# Mutating a minibinder against a 3-hydroxyisobutyrate dehydrogenase-like protein

The target was a 3-hydroxyisobutyrate dehydrogenase-like NAD-binding domain-containing protein.

Target sequence: MGKSRFYLGDVGNGAAMKLVVNMVMGSMMVSFSEGLLLSEKVGLDPNTLVEVISQGAISAPMFSLKGPSMVKAAYPTAFPLKHQQKDLRLALALAESVSQSIPTVAAANELYKAAKSLGLADQDFSAVIEALKAKARSSQQ

Starting minibinder: ERESRFEEIIDIIEEIRDELIKNGKFSPEDIEIIDFLFYLASSYEDDDDSEALLEFLRNLLKRLQRR

Predicted complex (target, then binder):
Amino acid sequence: MGKSRFYLGDVGNGAAMKLVVNMVMGSMMVSFSEGLLLSEKVGLDPNTLVEVISQGAISAPMFSLKGPSMVKAAYPTAFPLKHQQKDLRLALALAESVSQSIPTVAAANELYKAAKSLGLADQDFSAVIEALKAKARSSQQ
Amino acid sequence: ERESRFEEIIDIIEEIRDELIKNGKFSPEDIEIIDFLFYLASSYEDDDDSEALLEFLRNLLKRLQRR
Repeated sequence: MGKSRFYLGDVGNGAAMKLVVNMVMGSMMVSFSEGLLLSEKVGLDPNTLVEVISQGAISAPMFSLKGPSMVKAAYPTAFPLKHQQKDLRLALALAESVSQSIPTVAAANELYKAAKSLGLADQDFSAVIEALKAKARSSQQ
Repeated sequence: ERESRFEEIIDIIEEIRDELIKNGKFSPEDIEIIDFLFYLASSYEDDDDSEALLEFLRNLLKRLQRR
């Protein structure tokens, strides 16, 4: 029974909403990263994927703002990867406290943890794409 | 100092918005981007990490002002 568990339970709807929003944001970035990498692997231009997404029903400001940099493997920090990983950990704890399953977030959190192990904690959370690149390279060897 | 850093972030986001309006490029997508930047500002409770957002915003503003 730590103070962090008490404060999480006491913080009210605003703090819980932030965790839920940020767990969706973190999961969206992982899925977007997979899209960029798969597009490149099958011979599509990942910049074209960014444009197609921005013009359609699944557009998001973070995809438009970060996608072009991600294609160039640049991750200027607007929201630190370590904070996105922390928010996923806290969202998983919240979900456990109410017996809610959030398996997509659990999988995403493992990728953010892997990106931290690569030394990317202080880069933008879009640097999570580097964990996917590292995983692909190790499976080829 | 924390309050001063937050006010500086808000001021720069407002300058970015004003630059987009002045250049006649304020689209619905630009509105969503500005809302996202305000959201990121509201997510910073730690002063050390708010410096990264501030630097990001300064660089974004520079790029808009050169065009």

All structures and binding outcomes here are computational predictions, and none was measured.

Round 1. L53E was predicted to diminish binding sharply. Leu53, in the binder's third helix, had rested against target Ala78, whereas the mutant could not be placed reliably on the target. A carboxylate is probably a poor partner for that methyl group. The starting design remained the template.

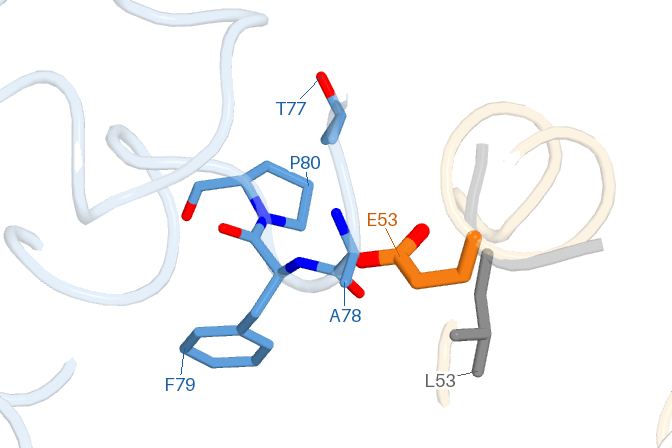
L53E overlaid on the template's pose near target Thr77 to Pro80, with the old side chain gray, the new one orange and target residues blue. Here and below, any dashes link polar atoms that lie close in one sampled model; the description keeps to bonds found in a majority of the models.

Round 2. With L40N, D49E and L53N, computed binding went far down, leaving no dependable complex. Both leucines had made nonpolar contacts, Leu40 with target Phe79 and Leu53 with Ala78. Binder Asp49 had lain against target Pro80, hydrogen-bonded to His83 and formed a salt bridge with Lys82. The damage could not be assigned to any one mutation.

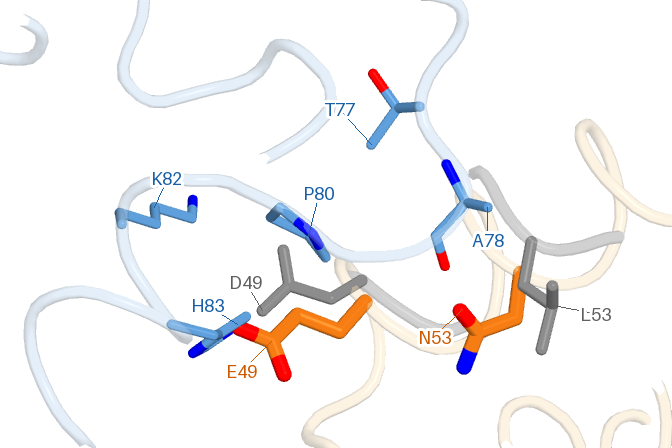
D49E and L53N overlaid on the template's pose beside target Ala78, Pro80, Lys82 and His83.

Round 3. L53T gave much weaker predicted binding and an uncertain docking arrangement. Threonine is uncharged, so charge alone seemed not to explain the sensitivity here. Being shorter and more polar, it probably could not cover target Ala78 as leucine had.

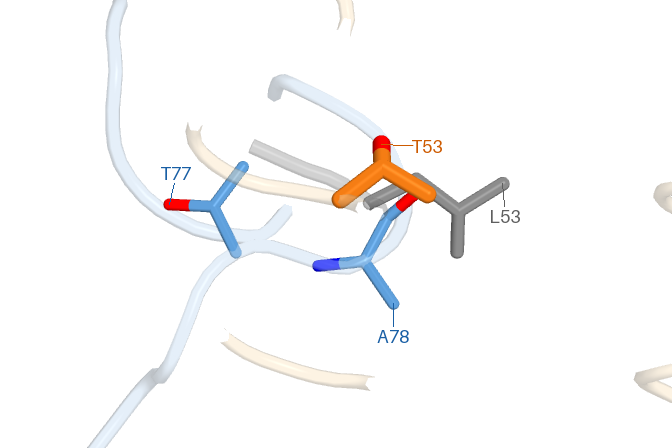
L53T overlaid on the template's pose next to target Thr77 and Ala78.

Round 4. For F38R with F56E, predicted affinity was far lower, with no settled binding mode. Binder Phe38 had made no consistent target contact, but Phe56 had spanned target Leu65, Pro76 and Ala78. Putting a charge on that nonpolar patch was the likelier cause, though it was not tested alone.

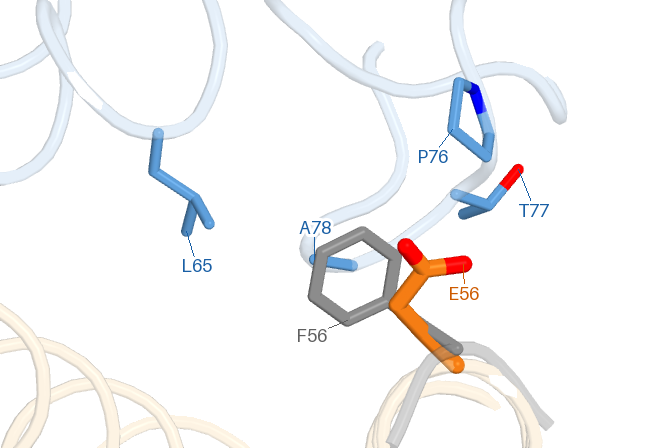
F56E with target Leu65, Pro76, Thr77 and Ala78.

Round 5. Y39F and S43Q, in the binder's second helix, were predicted to boost binding, and this design became the template. Tyr39 had contacted target Val21 and hydrogen-bonded to Asn22. Phe39 gave up that bond and lay against both Val21 and Met25. Where Ser43 had only grazed target Lys18 and Phe79, Gln43 took over the bond to Asn22 and leaned on Phe79.

The pair seemed to divide the nonpolar and polar jobs more effectively, although neither earned the credit alone. The gain came despite lost contacts from binder Glu29, Phe36 and Leu40 to target Ser64, Met25 and Phe79, respectively, and despite binder Asp49 coming close to the like-charged target Asp122.

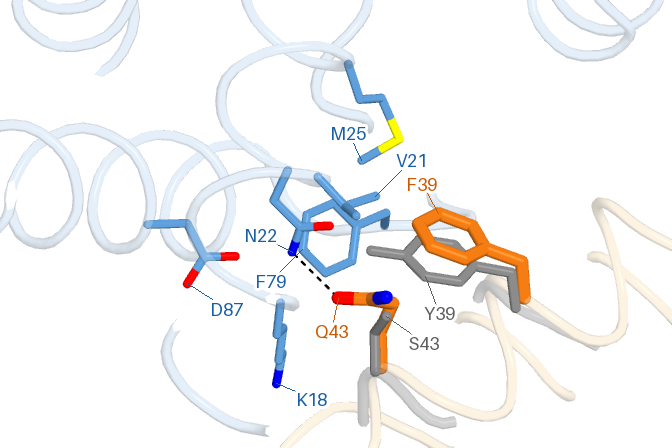
Y39F and S43Q among target Lys18, Val21, Asn22, Met25 and Phe79.

Round 6. After I10Q and Q43N, computed binding went down. Position 10, in the binder's first helix, made no lasting target contact with either side chain. Asn43 kept the bond to target Asn22 and the contact with Phe79, so the contacts offered no clear explanation.

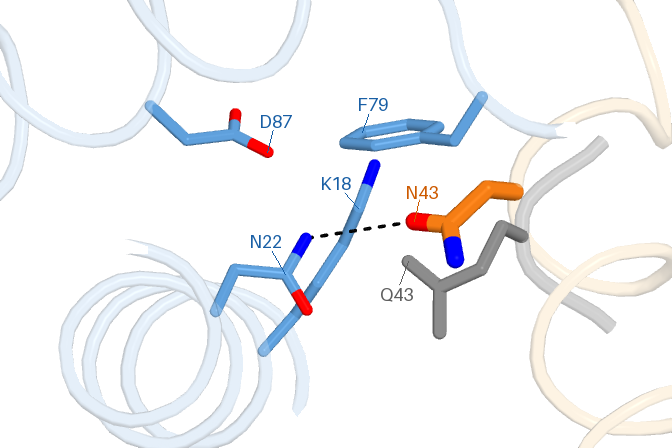
Q43N beside target Lys18, Asn22, Phe79 and Asp87.

Round 7. D49S made predicted binding much weaker, and the binder no longer docked convincingly. Serine removed the charge that had paired with target Lys82 and may have been too short to reach His83. In this template, those interactions apparently outweighed any repulsion from target Asp122.

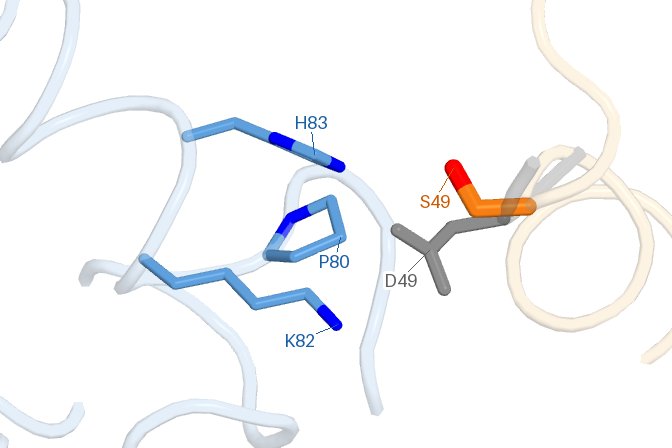
D49S overlaid on the template's pose near target Pro80, Lys82 and His83.

Round 8. With Q43N alone, predicted affinity was lower, so round 6 had not needed I10Q for its decline. The amide still met target Asn22 and Phe79, and binder Asp49 even moved clear of target Asp122. Glutamine's extra methylene may have allowed better geometry, a subtlety the contacts did not resolve.

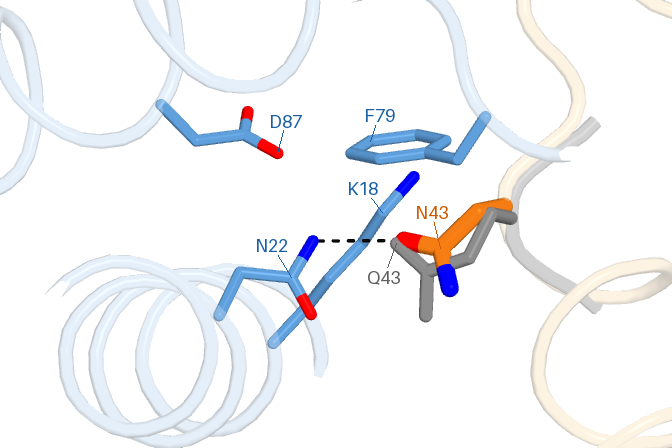
Q43N with target Asn22 and Phe79, along with Lys18 and Asp87.

Round 9. Q43K with F56P was predicted to diminish binding greatly, and no trustworthy complex emerged. Lysine replaced the amide that had bonded to target Asn22 and could have brought positive charge near target Lys18. Proline removed the ring covering target Leu65, Pro76 and Ala78, and tends to disrupt helices. Either might have sufficed.

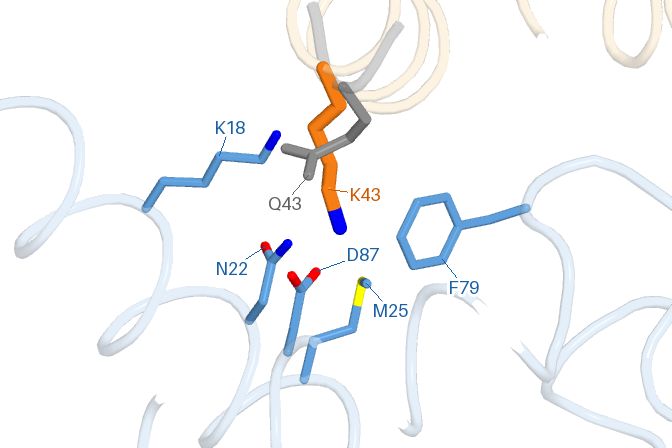
Q43K overlaid on the template's pose near target Lys18, Asn22, Met25 and Phe79.

Round 10. Y44I and F56M sent computed binding steeply down, leaving the binder's placement unresolved. Tyr44, in the loop between its second and third helices, had bonded to the backbone of target Ala78 and touched Pro80. Isoleucine has no side-chain hydrogen-bonding group, and flexible methionine may have covered the target's Leu65 patch less well than a flat ring.

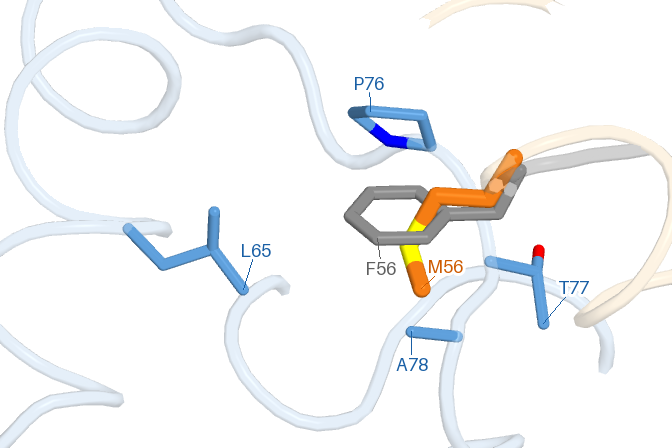
F56M overlaid on the template's pose by target Leu65, Pro76 and Ala78.

Round 11. Predicted affinity was much lower for A52F with F56L, which found no reliable position on the target. Binder Ala52 had sat against target Thr77, where a phenyl ring may not have fitted. Leu56 stayed hydrophobic but offered less surface to target Leu65, Pro76 and Ala78.

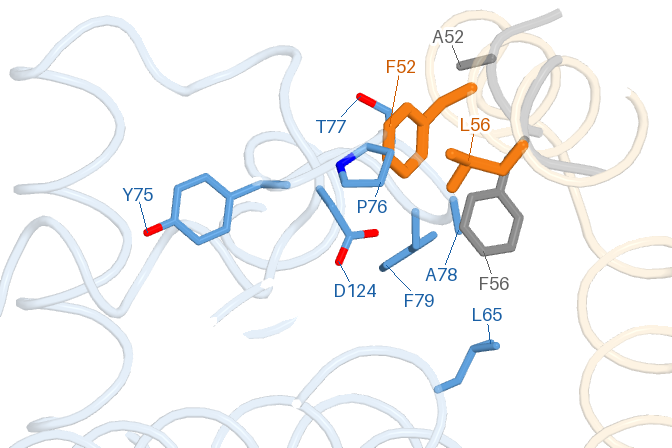
A52F and F56L overlaid on the template's pose near target Leu65 and Tyr75 to Phe79.

Round 12. Y44Q gave stronger predicted binding and became the template. The contacts did not readily explain why. Tyrosine's bond to the target Ala78 backbone and its contact with Pro80 disappeared, and Gln44 merely brushed Ala78. Binder Ile33 replaced Phe56 against target Leu65, while binder Asp49 lost both its salt bridge to target Lys82 and its proximity to Asp122. A slimmer polar residue may have let the binder settle differently.

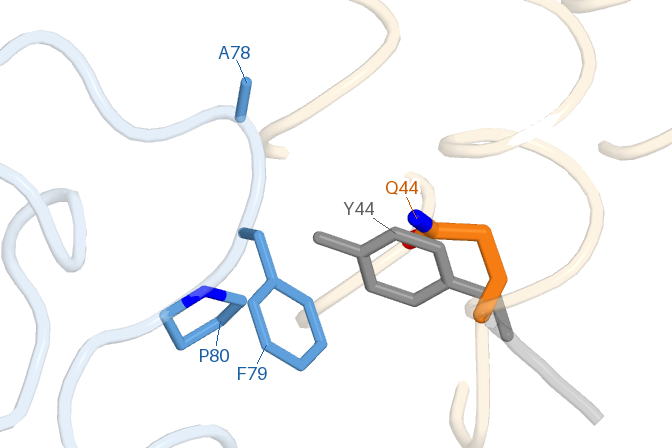
Y44Q beside target Ala78, Phe79 and Pro80.

Round 13. F36Y, D49L and A52T together were predicted to diminish binding severely, with no credible docked structure. Binder Phe36 had nestled among target Pro61, Met62, Leu65 and Lys66, where an added hydroxyl might be hard to accommodate. Leu49 could not keep aspartate's hydrogen bond to target His83, and Thr52 added bulk beside target Thr77. Their effects could not be separated.

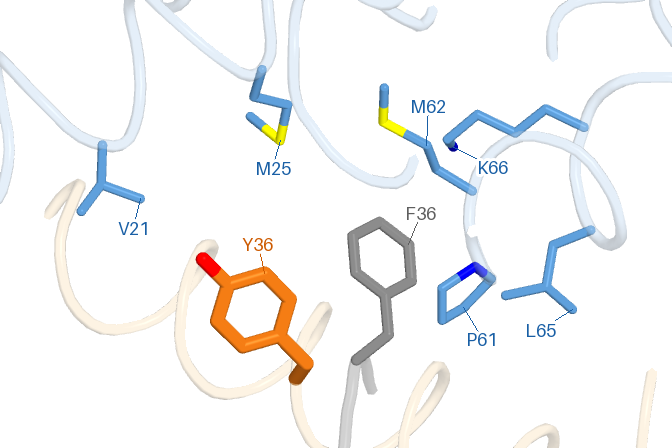
F36Y overlaid on the template's pose among target Met25, Pro61, Met62, Leu65 and Lys66.

Round 14. With E45S and F56Y, predicted binding was far weaker and the orientation became uncertain. Glu45, in the binder's loop, had formed salt bridges with target Lys18 and Lys86, despite the nearby Asp87. Serine could not replace those, while Tyr56 added a hydroxyl to the ring that had lain over target Pro76 and Ala78.

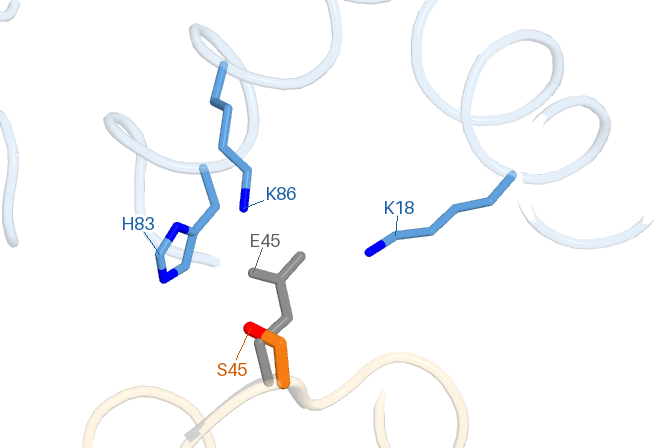
E45S overlaid on the template's pose near target Lys18, His83 and Lys86.

Round 15. Computed binding went down heavily for L53R, again without a well-defined complex. Arginine had ample length to reach target Ala78, yet fared like glutamate and threonine. The site seemed to want leucine's nonpolar bulk, which may also have supported the binder's own fold.

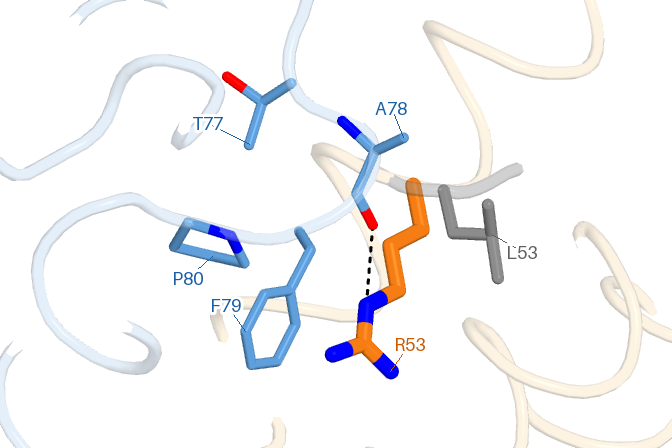
L53R with target Thr77, Ala78, Phe79 and Pro80.

Round 16. F39N with E45Q left predicted affinity far lower and the docking unreliable. Asparagine removed the ring from target Val21 and Met25. Glutamine kept glutamate's shape but lacked the charge that had paired with target Lys18 and Lys86. Both losses were plausible causes.

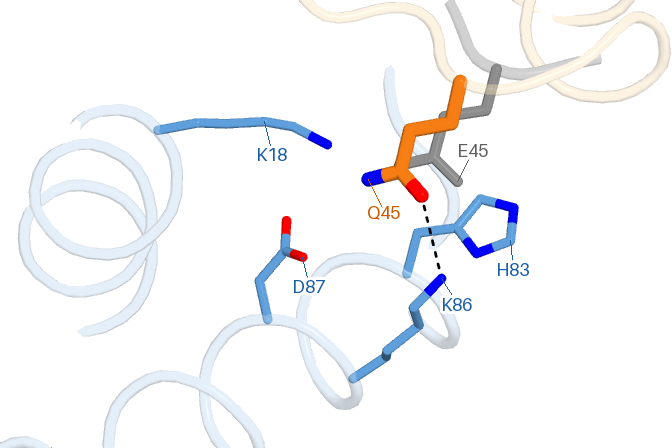
E45Q near target Lys18, His83, Lys86 and Asp87.

Round 17. D48E, D49S and L60M, all in the third helix, were predicted to boost binding and were carried into the template. Position 48 stayed out of regular contact, and Ser49 kept target Pro80 but lost the bond to His83. Met60 rested firmly against target Leu65, which Leu60 had only skimmed. Binder Phe56 returned to Leu65 as Ile33 left it, and Gln44 gained a bond to the target Ala78 backbone.

Better coverage of Leu65 may have helped, but no mutation was isolated. D49S had been very costly in round 7. Here it had companions, and the salt bridge to target Lys82 was already gone, so there was perhaps less to lose.

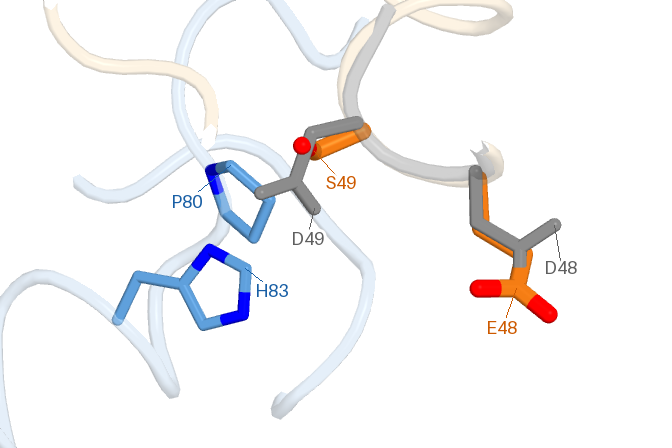
D48E and D49S near target Pro80 and His83.

Round 18. E32V with D46E produced much weaker predicted binding. Val32 still touched target Pro61, as Glu32 had, and binder position 46 lost only a glancing contact with target His83. Such small differences did not account for so large a drop.

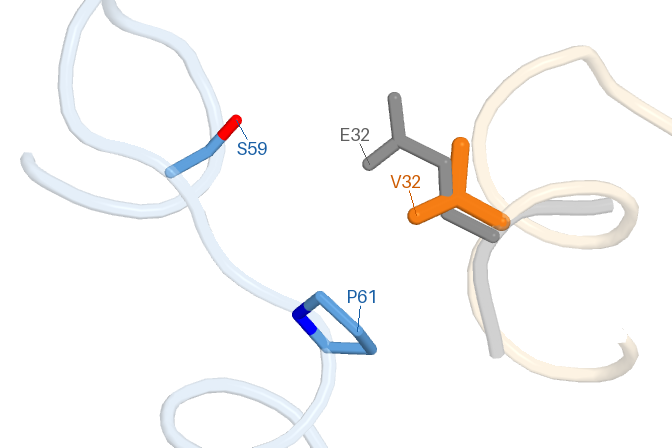
E32V beside target Ser59 and Pro61.

The best design was that of round 17, carrying Y39F, S43Q, Y44Q, D48E, D49S and L60M. Its interface was modelled with confidence, and its predicted binding was far stronger than the starting design's.

Final minibinder: ERESRFEEIIDIIEEIRDELIKNGKFSPEDIEIIDFLFFLASQQEDDESSEALLEFLRNMLKRLQRR

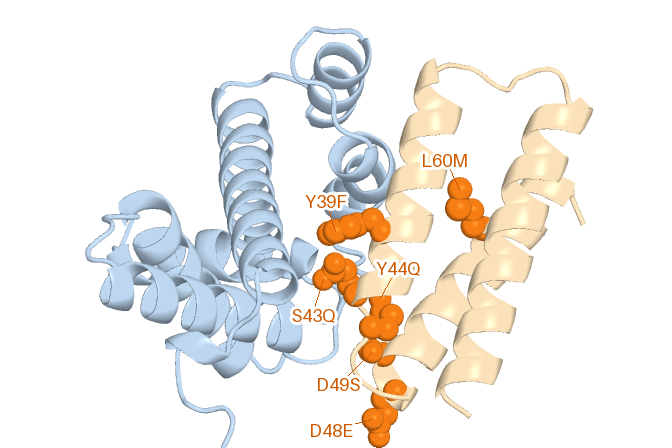
The final complex, with the target pale blue, the binder pale orange and side chains that differ from the start as orange spheres.

Overall, the predictions favored a hydrophobic binder face. Phe36 lay among target Met25, Pro61, Met62, Leu65 and Lys66, and Phe39 covered Val21 and Met25. Binder Leu53, Phe56 and Met60 together covered target Leu65, Pro76 and Ala78, with small Ala52 against Thr77, while binder Glu32 and Ile33 met target Pro61.

At the polar positions, the predictions preferred glutamine to asparagine at 43, facing target Asn22 and Phe79, and glutamine to tyrosine at 44, beside the Ala78 backbone. They also favored designs that kept an acid at 45 for target Lys18 and Lys86. Serine at 49, against target Pro80, was tolerated only in the later combination.

The clearest thing to avoid was a polar or charged residue at binder position 53. Replacing Phe36, Glu45, Ala52 or Phe56, making position 39 small and polar, or combining E32V with D46E also went with large predicted losses, though each of these substitutions was tested only alongside others.